# Nanobody substitutions against ribosomal protein uL29

The target is large ribosomal subunit protein uL29 from Chloroflexota.

Target sequence: MKVREELKQLRELAPADLRQRLEEARQELFNLRFRHATRQLENTAELKKVRRRIARILTVLREKEGTS

Starting nanobody, numbered sequentially along the chain: QVQLVESGGGVVQPGRSLRLSCAASGSIILINVMGWYRQAPGKQRELVASIGIYISGTNYADSVKGRFTISRDNSKNTMYLQMNSLKPEDTAVYYCYAETRRVLDDGRRVKYDYWGQGTQVTVSS

Predicted structure:
């Protein structure tokens, strides 16, 4: 999915939903970092994807909280 | 709204391999879990494999452990099922499955399930 479309879909979510998705993404990033450090992670591209998702969620949360 | 499209089914001899694909489109950021179910004639639909999108984790039915591998390509929004060492008992229609989740303003969780049309896998000697 393209970045523009992902941001559009995220903007339709309630802040409570975005915060829960942020927490889950942070947990996933921690798990991936642990698996990478212990050489259990086969594909490091997932680290990059999860980091980008976190950044996009934070961007949308800032937009919603900054305009209210 | 999520649309799921399977591909990769077919007829193969026992011991051979197939790879199923499931392309997801629509409101795909809502997808929490994806997976594969199968239904053989006269049997109930059963979970084959599932993969978490945000909380990592895979699950496999005991009958396919060690032979099947579920994976996804995040750049293509596509899930795969690699089926190795196929047996006649793997013959079934394989359905792509997605579970979506949304948290409402009042904190309640709402879930919806989406299914593909199915792809036939036949393993025959």

All structures and binding outcomes here are computer predictions, not measurements.

## 1. Ile28Trp

What is the predicted effect of Ile28Trp on binding?

Negative. In CDR1, Ile28 rests against the target's Met1, while the tryptophan variant cannot be placed reliably. The indole may be too bulky here. The starting design remains the parent sequence, the best so far.

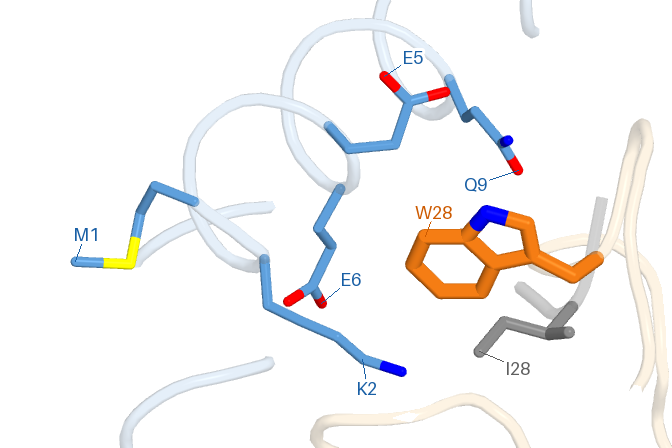
Ile28Trp near target Met1, Glu6 and Gln9, with the old side chain gray, the new one orange and target residues blue. Each close-up shows one of several predicted models, with close polar atoms joined by dashes; the discussion ignores those that don't recur across predictions.

## 2. Ser27Gly

Does Ser27Gly push the modelled affinity up or down?

Down. Ser27 in CDR1 only brushes the target's Gln9, yet with glycine no dependable complex emerges. Added flexibility may unsettle the loop, so serine stays.

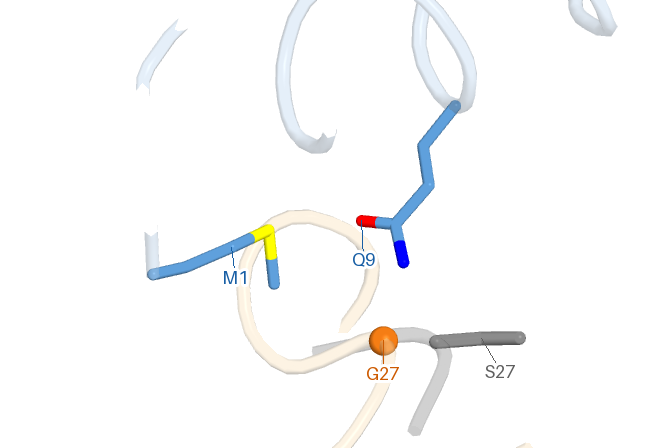
Ser27Gly beside target Met1 and Gln9.

## 3. Leu104Lys

Does Leu104Lys leave affinity intact?

Yes, predicted affinity is about the same. Either side chain at this CDR3 position merely grazes the target's Ala16, which may explain the tolerance. Binder Ile29 and Leu30 gain packing with target Glu6 and Leu13, respectively, but the substitution is not kept.

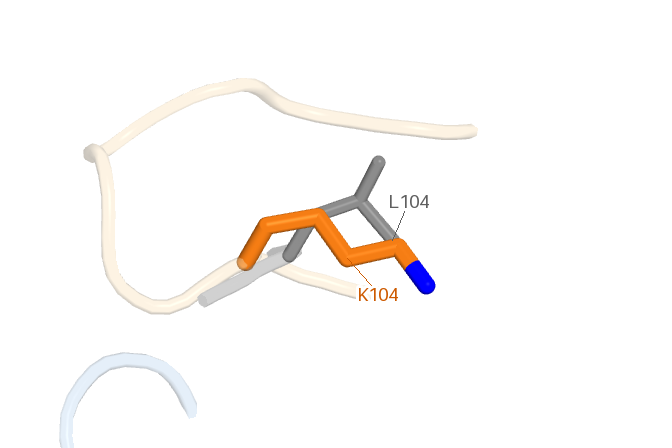
Leu104Lys, with no target residue close enough to draw.

## 4. Ile29Lys

A quick check on Ile29Lys: gain, loss or wash?

A predicted loss. Ile29 in CDR1 nestles among target Met1, Gln9, Leu10 and Leu13, and its backbone hydrogen-bonds to Gln9 and Arg21. Lysine leaves the binding mode uncertain. A long, flexible, charged side chain probably suits this largely hydrophobic patch poorly, and isoleucine stays.

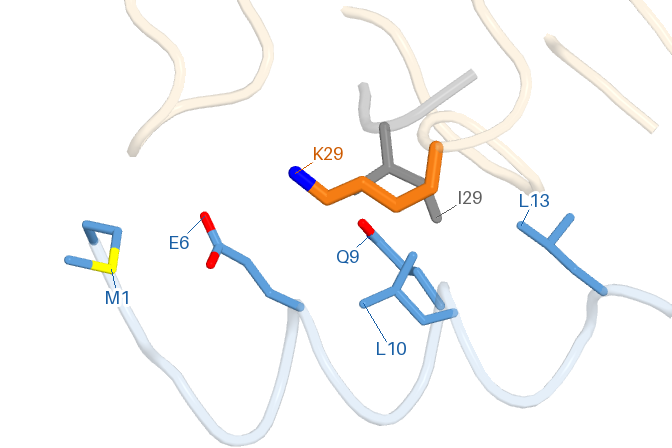
Ile29Lys among target Met1, Gln9, Leu10 and Leu13.

## 5. Leu30Glu and Arg101Ser

Do Leu30Glu and Arg101Ser together reduce affinity?

Yes, they are predicted to reduce it. Leu30 in CDR1 lies at the edge of target Leu13 and Arg21. Arg101 in CDR3 forms a salt bridge with target Glu24 and a backbone hydrogen bond to Arg21, despite their like charges. The variant has no convincing placement and is dropped. Losing the bridge could matter, but the two effects cannot be separated.

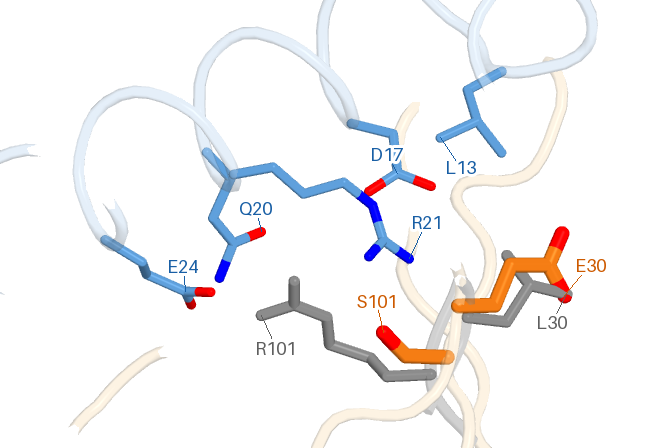
Leu30Glu and Arg101Ser laid onto the earlier design's pose, near target Leu13, Arg21 and Glu24.

## 6. Val103Tyr

How is Val103Tyr expected to affect binding?

Negatively. Val103 in CDR3 sits against the target's Asp17 and hydrogen-bonds to it through the backbone. With tyrosine, the complex is poorly defined, perhaps because the ring prevents so close an approach. Valine stays.

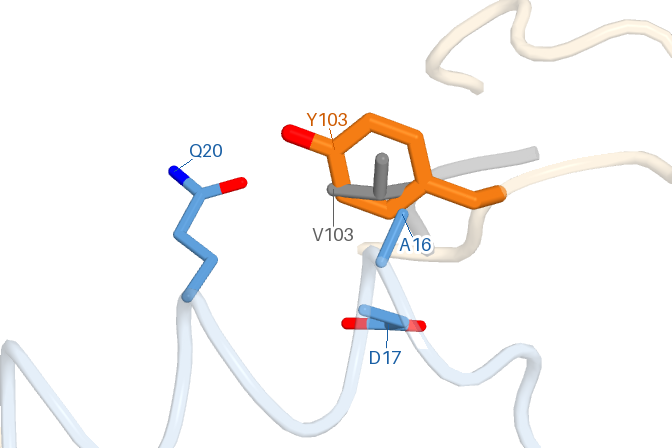
Val103Tyr laid onto the earlier design's pose, near target Ala16, Asp17 and Gln20.

## 7. Arg101Gln

Which way does Arg101Gln move affinity, up or down?

Down, in the prediction, and no reliable pose remains. Glutamine would relieve the like-charge pairing with target Arg21, but cannot form the salt bridge to Glu24. Arginine's charge and reach seem worth the repulsion, and it stays.

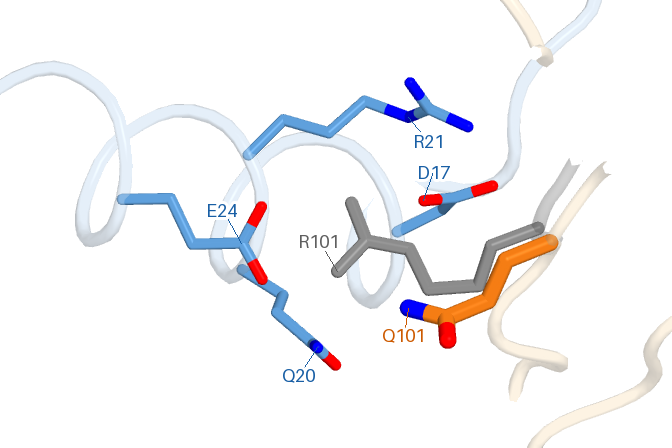
Arg101Gln near target Asp17, Gln20, Arg21 and Glu24.

## 8. Arg102Tyr

Does affinity come through Arg102Tyr intact?

No, computed affinity drops. Arg102 in CDR3 only skims target Glu12, Leu13, Asp17 and Arg21, and the tyrosine variant's position is unresolved. Such light contacts explain little, though a positive charge may suit the nearby acids. The parent sequence is unchanged.

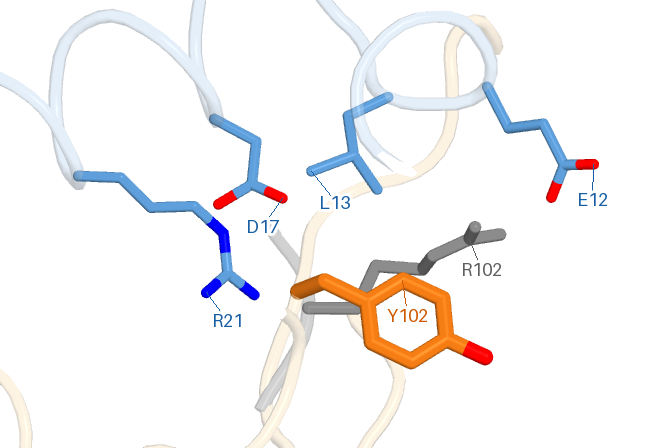
Arg102Tyr near target Glu12, Leu13, Asp17 and Arg21.

## 9. Glu99Ile

Is Glu99Ile a gain, a loss or a wash?

A large predicted gain. Neither residue at this CDR3 position keeps steady contact with the target, although binder Ile28 gains a backbone hydrogen bond to target Gln9. The contacts hardly explain so large an effect; isoleucine may help organize the binder's loops. This variant becomes the parent sequence.

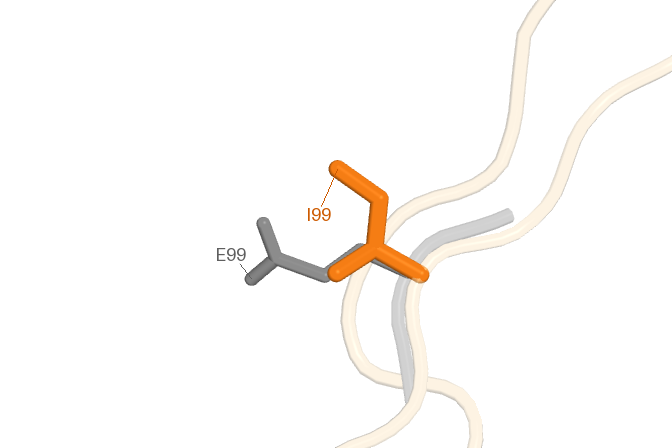
Glu99Ile, with no target residue within drawing range.

## 10. Ile29Met

Does Ile29Met reduce the binder's affinity?

Yes, it is predicted to reduce it sharply. Isoleucine's fit against target Met1, Gln9, Leu10 and Leu13 gives way to an uncertain arrangement. Methionine is hydrophobic but, like lysine, unbranched and flexible, suggesting that shape matters here. Isoleucine stays.

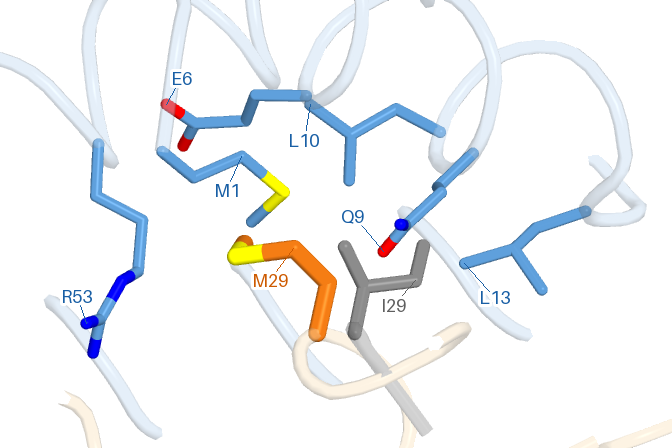
Ile29Met among target Met1, Gln9, Leu10 and Leu13.

## 11. Ser27Leu

What is the modelled effect of Ser27Leu on binding?

Positive. Where serine hardly reaches the target's Gln9, leucine lies against both Gln9 and Glu12, although binder Ile29 loses its packing with target Met1. Polar side chains have nonpolar stems, which leucine can plausibly cover. Given the glycine result, this position seems to reward some bulk. Leu27 joins the parent sequence.

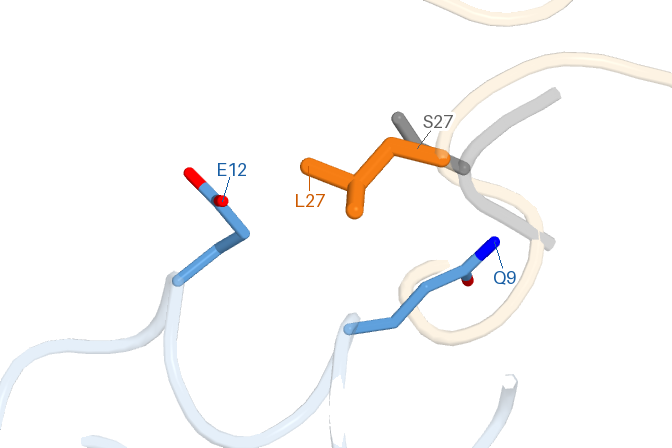
Ser27Leu beside target Gln9 and Glu12.

## 12. Tyr54Trp and Arg109Thr

Do Tyr54Trp and Arg109Thr push affinity up or down?

Up, by prediction. In CDR2, Tyr54 leans on target Arg53 and makes a backbone hydrogen bond to it. Tryptophan gives up that bond but spreads across Arg21, Arg53 and Ile57. In CDR3, Arg109 grazes target Gln20 and Glu24, whereas threonine makes no lasting contact.

Binder Leu30 and Asn32 now hydrogen-bond to target Arg21 in place of Ile29, and binder Ile55 gains packing with target Glu24. A broad indole suits arginine and aliphatic surfaces, but neither substitution is tested alone. Both enter the parent sequence.

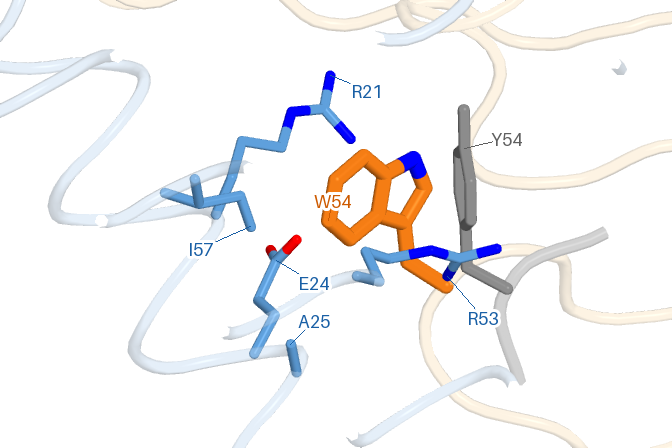
Tyr54Trp near target Arg21, Arg53 and Ile57.

## 13. Leu30Asp

Does Leu30Asp preserve affinity?

No, predicted affinity falls steeply. Aspartate trades Leu30's backbone hydrogen bond to target Arg21 for a salt bridge. Meanwhile, binder Leu27 loses its packing with target Gln9 and Glu12, and Asn32 its bond to Arg21. New backbone bonds from binder Ile29 and Trp54, and packing from Arg102, apparently do not compensate. The acid may pull CDR1 out of position, so leucine stays.

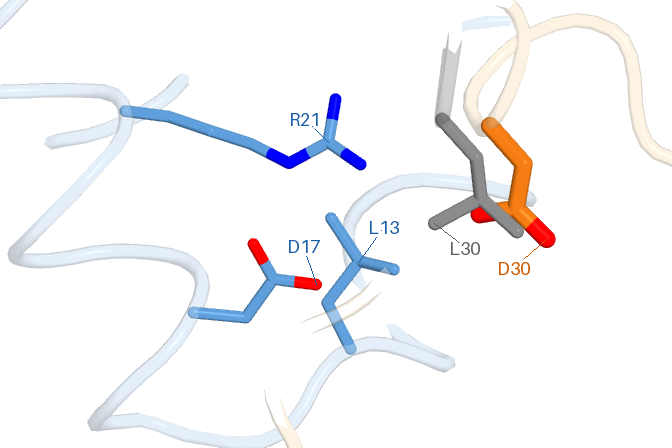
Leu30Asp near target Leu13, Asp17 and Arg21.

## 14. Ser56Arg and Leu104Met

Ser56Arg with Leu104Met: gain, loss or wash?

A computed loss. Ser56 in CDR2 hydrogen-bonds to target Glu28 through both backbone and side chain. Arginine keeps the backbone bond, replaces the other with packing and forms a salt bridge to target Glu46. Met104, like leucine, only brushes target Ala14 and Ala16.

Binder Leu27 loses packing with target Glu12 and Arg101 with Arg21, while the backbone bond to Arg21 shifts from Leu30 to Ile29. The lost serine bond may matter, but the substitutions are tested together, and neither is kept.

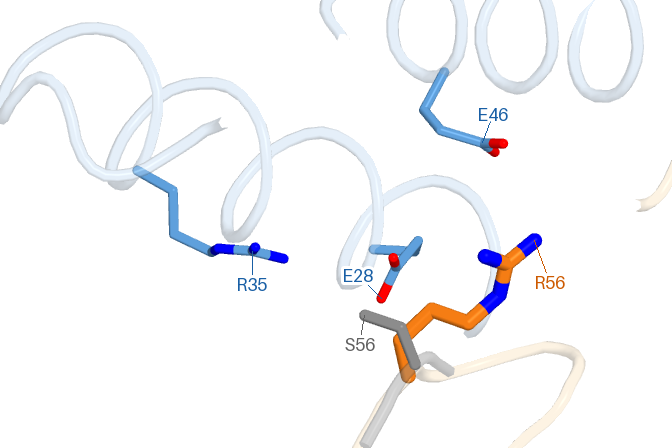
Ser56Arg near target Glu28, Arg35 and Glu46.

## 15. Ser56His

Does Ser56His lower affinity for the target?

Yes, it lowers the modelled affinity. Histidine scarcely meets target Glu28, and serine's hydrogen bonds disappear. Binder Arg101 also loses a salt bridge to target Asp17 and packing with Arg21, though framework Asn77 gains packing with target Met1. As arginine also suggested, a small hydroxyl seems to fit Glu28 better than a bulky group. Serine stays.

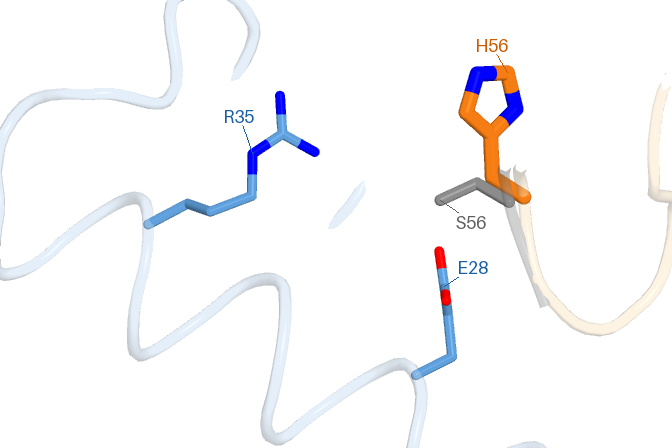
Ser56His near target Glu28 and Arg35.

## 16. Gly26Ala and Asn32Arg

What is the expected effect of Gly26Ala with Asn32Arg on binding?

Strongly negative. In CDR1, Ala26 keeps glycine's backbone hydrogen bond to target Gln9. Arg32 reaches target Glu24 for a salt bridge, but replaces asparagine's hydrogen bond to Arg21 with a like-charge encounter.

The backbone bond to Arg21 moves from binder Leu30 to Ile29, Ser56 loses its backbone bond to target Glu28, and Arg101 its bridge to target Asp17. Crowded positive charges are a plausible cause, though alanine may contribute. Neither is kept.

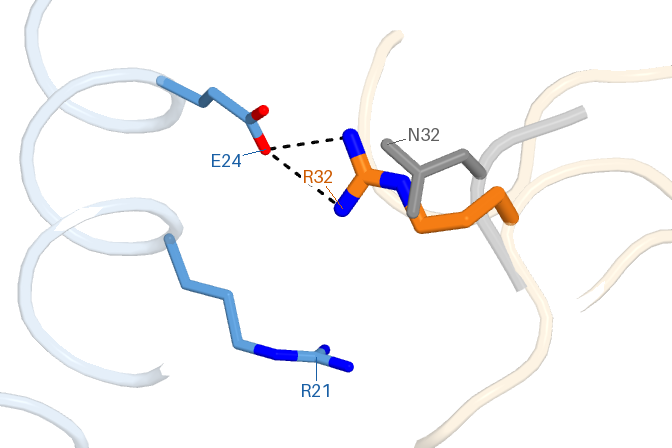
Asn32Arg beside target Arg21 and Glu24.

## What does this target want from a binder?

The best design carries Ser27Leu, Tyr54Trp, Glu99Ile and Arg109Thr. It is predicted to bind far better than the start, with a confidently modelled interface.

Final sequence: QVQLVESGGGVVQPGRSLRLSCAASGLIILINVMGWYRQAPGKQRELVASIGIWISGTNYADSVKGRFTISRDNSKNTMYLQMNSLKPEDTAVYYCYAITRRVLDDGRTVKYDYWGQGTQVTVSS

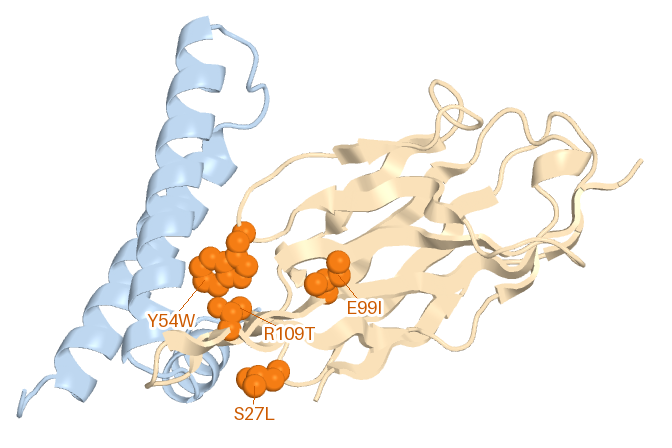
The final complex, with the target pale blue, the binder pale orange and side chains that differ from the start as orange spheres.

In CDR1, the predictions favor branched hydrophobic side chains: Leu27 against target Gln9 and Glu12, Ile28 against Met1, and Ile29 against Gln9, Leu10 and Leu13. Backbone hydrogen bonds to Gln9 support this stretch, while binder Leu30's backbone and the neutral Asn32 engage target Arg21.

In CDR2, they favor a small hydroxyl at 56 for target Glu28, and a broad aromatic at 54 over target Arg21, Arg53 and Ile57, though tryptophan is tested only alongside Thr109. In CDR3, they favor Arg101 bridging target Asp17 and Glu24, Arg102 bonding to target Glu12's backbone, and compact Val103 against target Ala16 and Asp17. Away from the contact surface, isoleucine is strongly preferred to glutamate at 99.

The predictions disfavor glycine at 27, large aromatics at 28, 102 and 103, flexible unbranched side chains at 29, aspartate at 30 and bulk at 56. They also caution against trading established contacts for a new salt bridge: the variants that form one from position 30, 32 or 56 all fare worse.